# A minibinder against a nuclear transport factor 2 family protein

The binder covers a surface formed by a helix and several strands of its target, a nuclear transport factor 2 family protein from Actinomycetes. Aromatic and aliphatic side chains make up much of this surface, alongside polar groups and short loops. The 76-residue binder lays its first helix across it, with further contacts from its second and third helices.

Target sequence: MRLDYTSLNGGEPVVLGPGQIVDAWERGLGGYDATHHMITNHLVEVTGDTAVCTASFQATHRLENRFGSPLWTLGGTYRFDLVREGDWKIGGLVMTATWADGNQQLATLAAEGR

Starting binder sequence: SEKEKVLMLVELFMFMRDMSFSGSFFDELGIESEEDAELAFDFASYLVKNNIPFSGNMSPEEFLKMYRKFKERRRQ

Predicted starting complex, target first:
Amino acid sequence: MRLDYTSLNGGEPVVLGPGQIVDAWERGLGGYDATHHMITNHLVEVTGDTAVCTASFQATHRLENRFGSPLWTLGGTYRFDLVREGDWKIGGLVMTATWADGNQQLATLAAEGR
Amino acid sequence: SEKEKVLMLVELFMFMRDMSFSGSFFDELGIESEEDAELAFDFASYLVKNNIPFSGNMSPEEFLKMYRKFKERRRQ
């Protein structure tokens, strides 16, 4: 699966297998007290054995700490690229971050707490 | 329809990601290897292919029960 989070993190898109995706989620999200991803406004276009799904998102992360706000939120859009090889599968994800608010240092604290 | 299947798969993917905050969800799924992770994503495709009802408000425990039944059937 190709992941493009460069709008937030810079660098280059990466290709991850299923186990690497799970590891990334655990490292990135597992250190928070809670997370919630709201996904809305889905648009799906199917062309033969390929599809594109676009959506808007707002992701909130919570971690209690002694140094600042326990919250930060990221907003933007997703583009999913899908292929049908027997069954539908997600082949790619592009996250385009358009705004952020709150204590983004929580991302570092969450990662260190793992 | 194919559009509905695509949408359902995206929703399942995001559900699994959102559940990762607990730190125990993937441990309870039994993901210890690349093969285990592949099976978890195969389960999502299985739900979509067979039009098995899914809700983003489903509890982690209910999802785990469905997954364990899926794993048992594949071993037979």
């Amino acid at each position: 699966m190709r992941l493009d989070y460069t709008s937030l993190n810079g660098g280059e898109p990466v290709v991850l297998g299923p186990g690497q995706i799970v590891d990334a989620w655990e490292r990135g999200l597992g250190g928070y007290d809670a997370t919630h991803h709201m996904i809305t406004n889905h648009l799906v276009e199917v062309t033969g054995d390929t599809a594109v799904c676009t959506a808007s998102f707002q992701a909130t992360h919570r971690l209690e700490n002694r140094f600042g706000s326990p919250l930060w939120t990221l907003g933007g859009t997703y583009r999913f690229d899908l292929v049908r090889e027997g069954d539908w599968k997600i082949g790619g994800l592009v996250m385009t971050a358009t705004w952020a608010d709150g204590n983004q240092q929580l991302a570092t604290l969450a990662a260190e707490g793992r | 329809s194919e559009k509905e299947k695509v949408l359902m798969l995206v929703e399942l993917f995001m559900f699994m990601r959102d559940m990762s905050f607990s730190g125990s969800f993937f441990d309870e799924l039994g993901i210890e290897s690349e093969e285990d992770a592949e099976l978890a994503f195969d389960f999502a495709s299985y739900l979509v292919k067979n039009n098995i009802p899914f809700s983003g408000n489903m509890s982690p425990e209910e999802f785990l029960k469905m997954y364990r039944k899926f794993k048992e059937r594949r071993r037979q």

Nothing here is measured: every structure and every effect on binding is a computed prediction. Each design adds its swaps to the best design so far and is compared with it.

## Around the edges of the site

Q: Tell me plainly, does K49N help or harm binding?

A: It harms predicted binding. Lys49, in the binder's third helix, forms a salt bridge with target Asp87. Asparagine still touches that residue but makes no bridge, and its shorter reach may be the drawback. Lys49 stays.

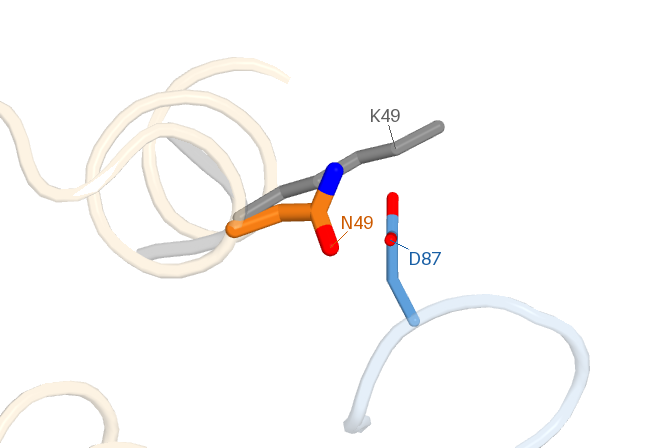
K49N beside target Asp87, with the old side chain gray, the new one orange and target residues blue. Dashes in these pictures mark polar contacts in a single prediction; a bond that most other predictions lack is treated as absent in the text.

Q: What happens to affinity when F21Q is introduced?

A: Predicted affinity rises. Phe21, in the binder's first helix, rests against target Thr35. Glutamine keeps that contact, adds target Leu29 and hydrogen-bonds to the backbone of target Tyr32, which a phenyl ring cannot do. F21Q is carried forward.

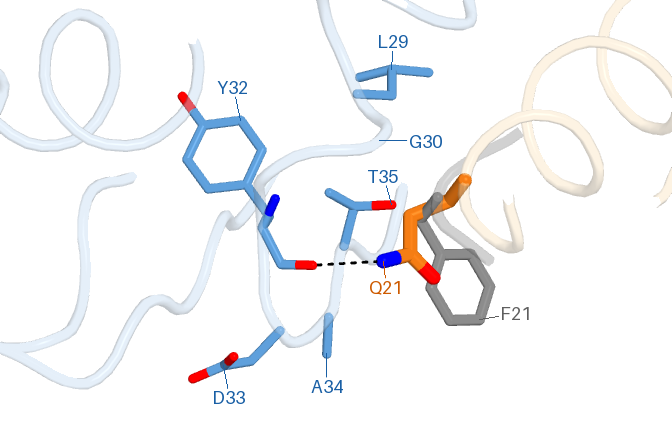
F21Q with target Leu29, Tyr32 and Thr35.

Q: Does the L9F/F26H design bind less or more avidly than the best design so far?

A: Far less avidly, as modelled. In the first helix, binder Phe9 loses leucine's contact with target Trp88. In the second, binder His26 gains hydrogen bonds to target Asp23 and Glu26 but leaves target Trp25. Lost packing on the tryptophans may outweigh the new bonds, though either swap could be responsible. Both are dropped.

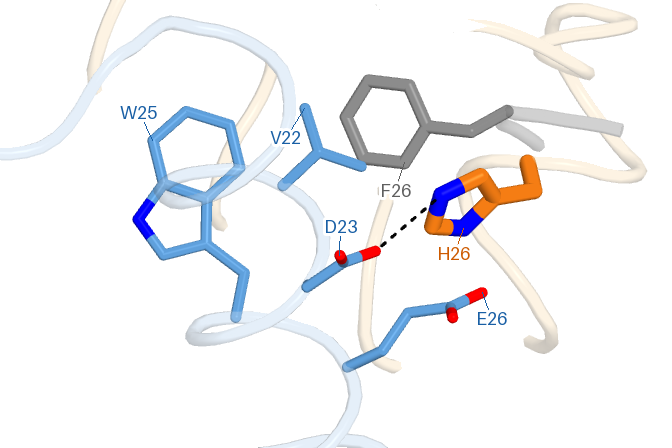
F26H with target Val22, Asp23, Trp25 and Glu26.

Q: Would you expect E34I to loosen the binder's hold?

A: Yes, the predicted hold loosens greatly. Binder Glu34, in the third helix, lies against target Gly17 and Pro18 and hydrogen-bonds to the backbone of Gly19. A carboxylate probably suits this spot because the start of a helix exposes backbone NH groups. Isoleucine finds no lasting contact, so Glu34 stays.

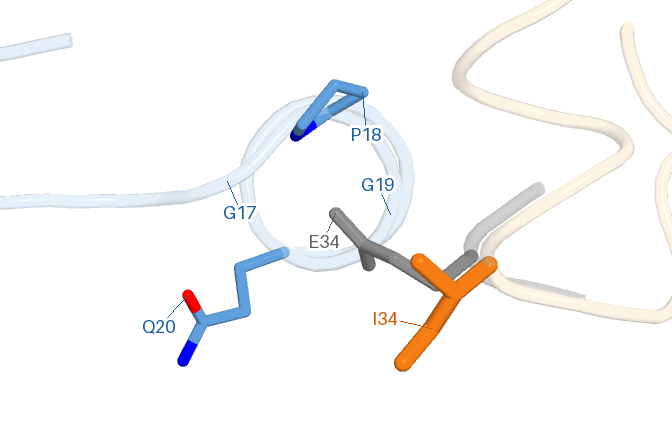
E34I with target Gly17, Pro18, Gly19 and Gln20.

## The first helix and its neighbours

Q: With R17H/D18E, is binding tightened or loosened?

A: Tightened, by the look of the prediction. Binder His17 keeps arginine's packing against target Trp25, Leu29 and His37, while giving up a hydrogen bond to target Tyr78. Binder Asp18 bonds only to target His37, whereas Glu18 also bonds to that residue's backbone and to target Thr35, and lies against His36. Glutamate's extra reach is a plausible cause, but it is not tested alone. Both swaps are carried forward.

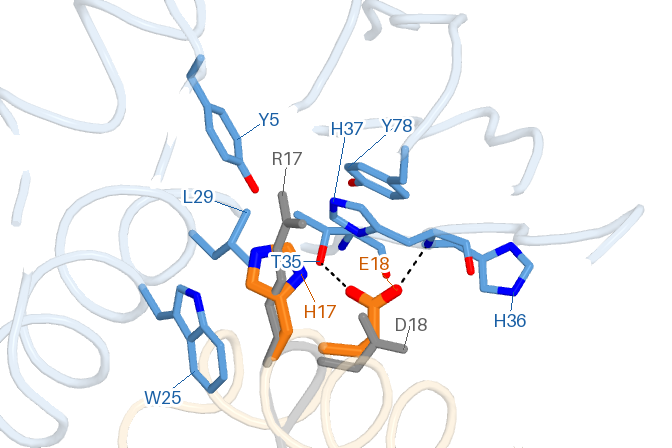
R17H/D18E with target Trp25, Leu29, Thr35, His36, His37 and Tyr78.

Q: Does F41Y/K49M help or harm binding?

A: It harms predicted binding badly. In the third helix, binder Tyr41 keeps target Pro18 but loses Trp25, perhaps because its hydroxyl fits poorly among nonpolar groups. Binder Met49 touches target Asp87 and Trp88 but forms no salt bridge. Neither swap is kept.

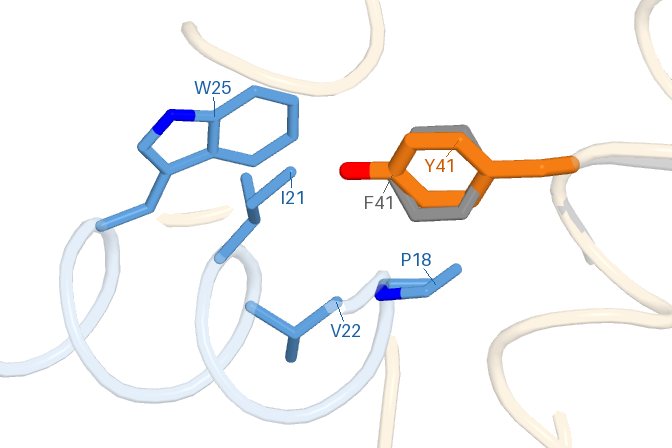
F41Y with target Pro18, Ile21, Val22 and Trp25.

Q: What happens to affinity with L9R/F41Y?

A: Computed affinity falls steeply. Binder Tyr41 again loses target Trp25. Binder Arg9 bonds to the backbone of target Trp88, while binder Ser45 loses its own bond there. Arginine also brings a charge against target Leu82 and Ile90, which is probably costly. The pair is dropped.

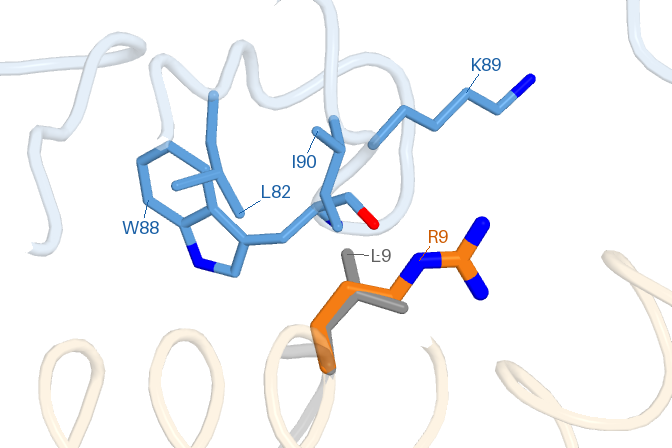
L9R with target Leu82, Trp88, Lys89 and Ile90.

Q: May I ask whether M16I/Q21F binds less or more avidly?

A: Much less avidly, in the prediction. Binder Ile16, shorter than methionine and branched, only grazes target Trp25. Binder Phe21 reaches that tryptophan but gives up the backbone bond to target Tyr32, and binder Glu18 loses its bond to target Thr35. This agrees with the earlier gain from glutamine, although M16I may share the blame. Neither is kept.

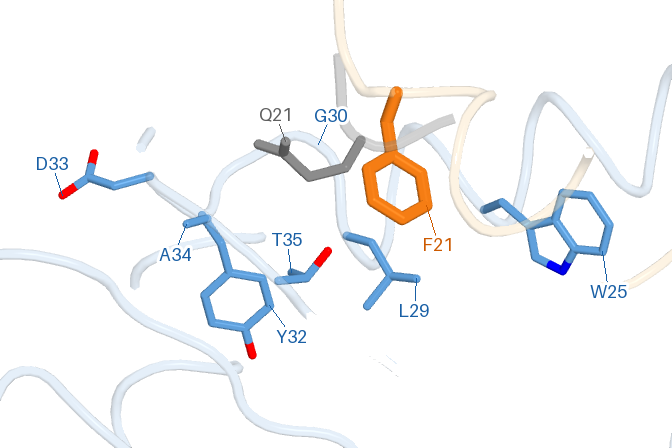
Q21F with target Trp25, Leu29, Tyr32 and Thr35.

Q: Would you expect L9W/F13D to loosen the hold?

A: Yes, the computed hold is far looser, and the binder can no longer be placed reliably, so its new contacts are unknown. Binder Phe13 normally sits among target Met1, Trp25, Phe80 and Ile90, an unlikely home for a charged aspartate. Tryptophan may also be too bulky to replace binder Leu9. Both swaps are dropped.

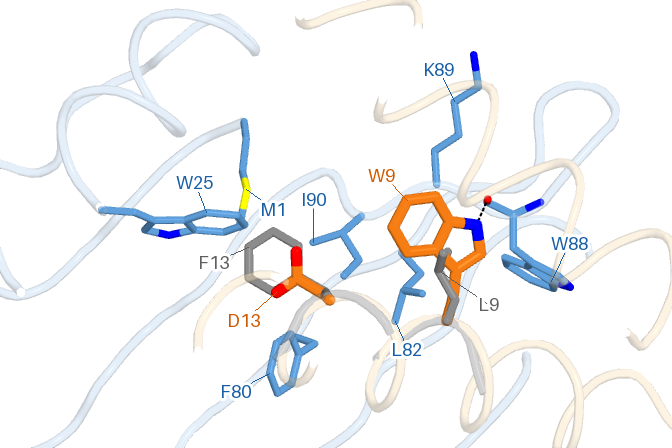
L9W/F13D with target Met1, Trp25, Phe80, Trp88 and Ile90.

Q: With E2T/F41D, is binding tightened or loosened?

A: Loosened, according to the model. At the start of the first helix, binder Thr2 touches target Val46 and Trp88 but lacks glutamate's salt bridge to Arg84 and hydrogen bond to Trp88. Binder Asp41 trades packing on target Trp25 for a salt bridge with target Lys89, apparently too little to repay the combined losses. Neither swap is kept.

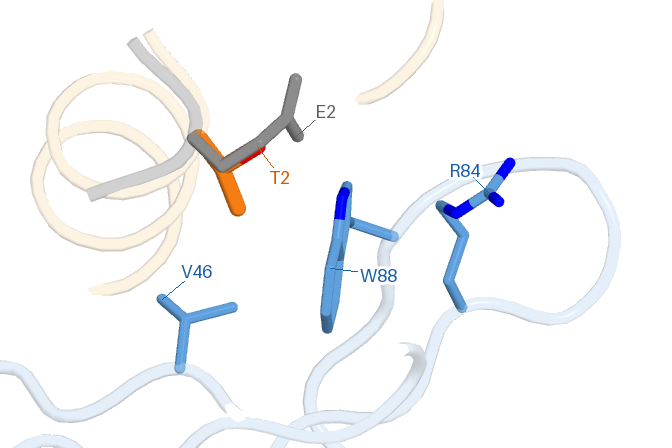
E2T with target Val46, Arg84 and Trp88.

Q: Plainly put, does E18L/F26G help or harm?

A: It does great harm to predicted binding. Binder Leu18 cannot make glutamate's hydrogen bonds to target Thr35 and His37, and finds no stable partner. Binder Gly26 lacks the ring that covers target Val22 and Trp25. Either loss could matter, and both swaps are dropped.

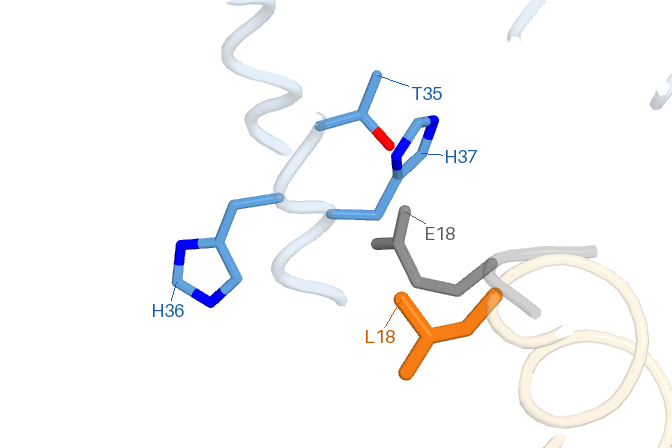
E18L with target Thr35, His36 and His37.

Q: What happens to affinity when E18Y/K49V is introduced?

A: Predicted affinity falls sharply. Binder Tyr18 merely brushes target Thr35, and its hydroxyl replaces none of glutamate's bonds. Binder Val49 touches target Asp87 without a salt bridge. The result again suggests that Glu18 matters, without isolating it. Neither swap is kept.

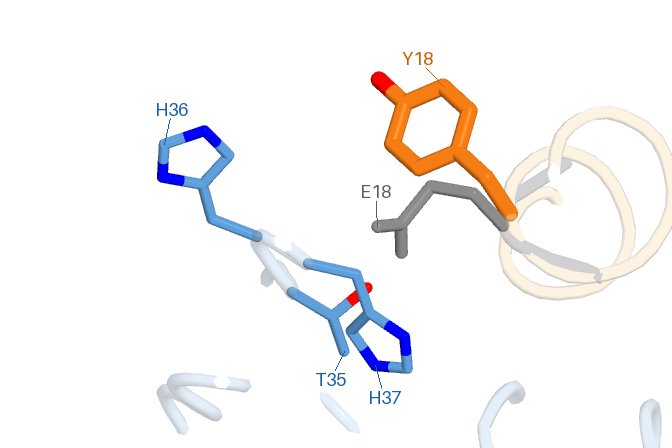
E18Y with target Thr35, His36 and His37.

## Beside the target helix and away from the contact face

Q: Does S20A/A40L bind less or more avidly than the best design so far?

A: More avidly, as computed. Binder Ala20 keeps serine's contact with target Trp25 and adds Glu26, while binder position 40 has no regular target contact before or after. Elsewhere, binder Phe13 gains target Leu93 and binder Phe41 gains target Ile21. Alanine may steady the first helix, or leucine may adjust the binder's own packing. Both are carried forward.

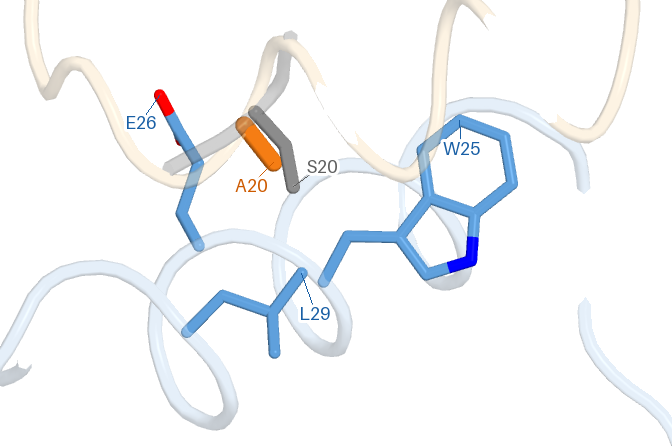
S20A with target Trp25, Glu26 and Leu29.

Q: Would you expect S1G/F15Y to loosen the hold?

A: No, it tightens the predicted hold. Neither the binder's first residue nor position 15 in its first helix touches the target consistently, before or after, so the contacts do not explain the gain. Both swaps are carried forward.

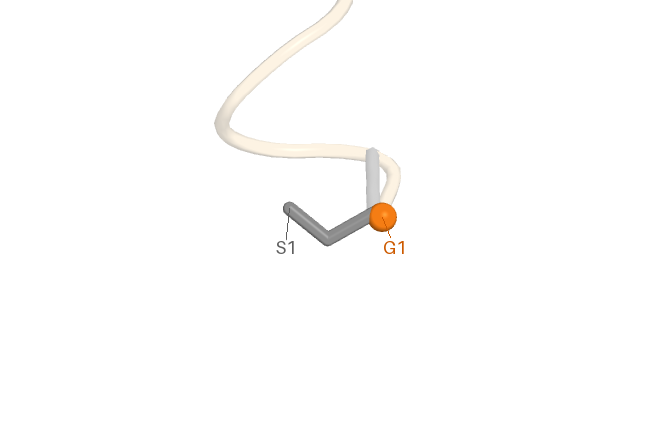
S1G, with no target residue near enough to draw.

Q: With H17Q/K49E, is binding tightened or loosened?

A: Seemingly neither, in the model. Binder Gln17 hydrogen-bonds to target Trp25 but leaves Leu29 and His37. Binder Glu49 puts a like charge near target Asp87, yet bonds to the backbone of target Trp88. Gains and losses may cancel, so the salt bridge from binder Lys49 does not look indispensable. The best design so far is unchanged.

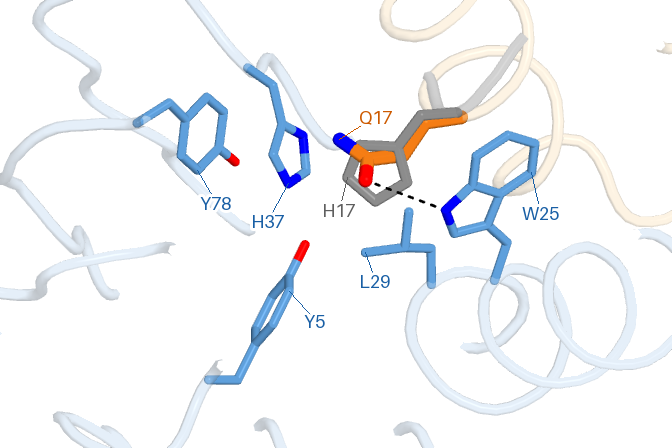
H17Q with target Trp25, Leu29 and His37.

Q: Tell me, does H17M/K65R help or harm binding?

A: Neither, really, as predicted. Binder Met17 loses target Leu29 but keeps Trp25 and His37, which may be packing enough. Binder position 65, in the fourth helix, makes no sustained target contact with either side chain. The swaps are not kept.

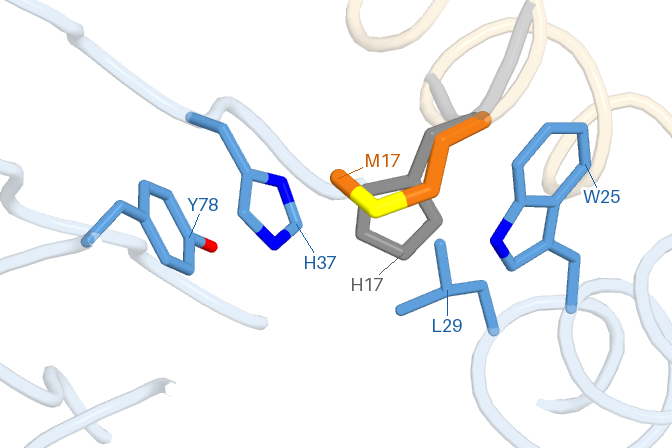
H17M with target Trp25, Leu29, His37 and Tyr78.

Q: What happens to affinity with H17P/A20S?

A: Modelled affinity falls. Binder Pro17 retains only target Trp25, binder Ser20 makes just glancing contacts, and binder Gln21 loses its backbone bond to target Tyr32. Proline may distort the first helix, though undoing S20A could also contribute. Both swaps are dropped.

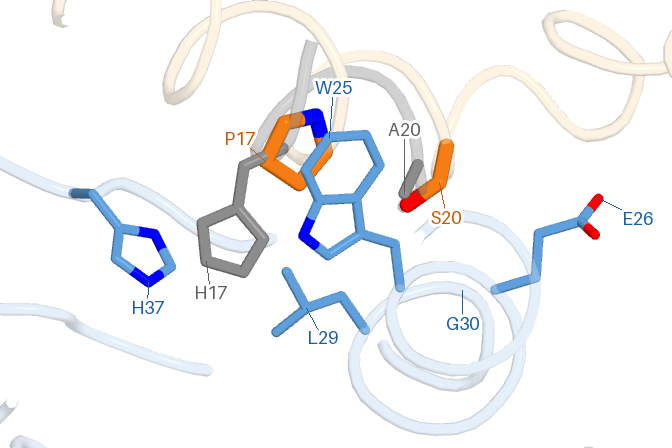
H17P/A20S with target Trp25, Glu26, Leu29, Gly30 and His37.

Q: May I ask whether A20R binds less or more avidly?

A: Far less avidly, by prediction, although binder Arg20 gains a salt bridge with target Glu26. Binder Phe13 loses target Leu93, binder Glu18 loses its bond to target Thr35, and binder Gln21 bonds to Thr35 in place of the target's Tyr32 backbone. The long side chain probably disturbs how the helix sits. Ala20 stays.

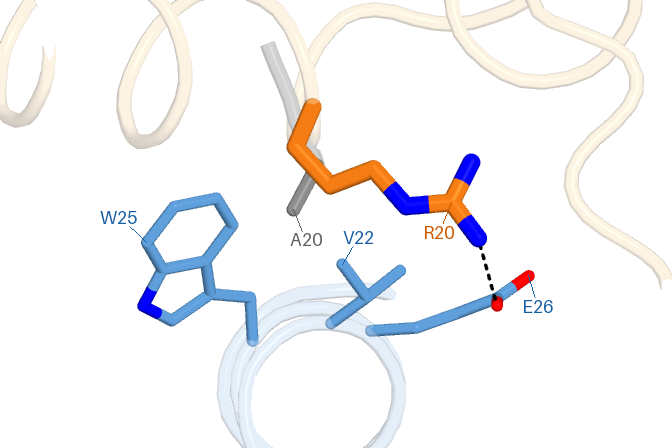
A20R with target Val22, Trp25 and Glu26.

## The whole interface

The best design overall carries S1G/F15Y/R17H/D18E/S20A/F21Q/A40L. It is predicted to bind far better than the start, with a confidently modelled interface.

Final binder sequence: GEKEKVLMLVELFMYMHEMAQSGSFFDELGIESEEDAELLFDFASYLVKNNIPFSGNMSPEEFLKMYRKFKERRRQ

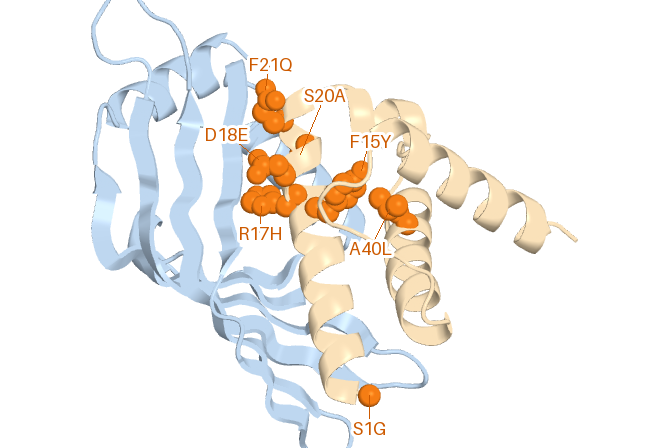
The final complex, with the target pale blue, the binder pale orange and side chains that differ from the start as orange spheres.

The predictions favor a nonpolar core. Binder Val6 and Leu9 lie against target Trp88, and binder Val10, Phe13 and Met14 against target Phe80. Binder Phe13, Met16, Phe26 and Phe41 surround target Trp25.

Around that core, they favor polar side chains that reach the target's backbone: binder Glu18 to target His37, binder Gln21 to target Tyr32 and Asp33, and binder Glu34 to target Gly19. Single swaps support Gln21 and Glu34 most directly. Binder Glu2 and Lys49 pair with target Arg84 and Asp87 respectively, although glutamate at 49 is tolerated alongside H17Q. Binder position 20 does best small, as alanine, while position 17 appears to accept histidine, methionine or glutamine.

In the binder, the predictions argue against arginine at 20, isoleucine at 34 and asparagine at 49. With less certainty, since these swaps come in pairs, they also discourage bulk or charge at 9, replacing the phenylalanines at 13, 26 and 41, proline at 17, and leucine or tyrosine at 18. They do not favor a new salt bridge that comes at the cost of existing packing and hydrogen bonds.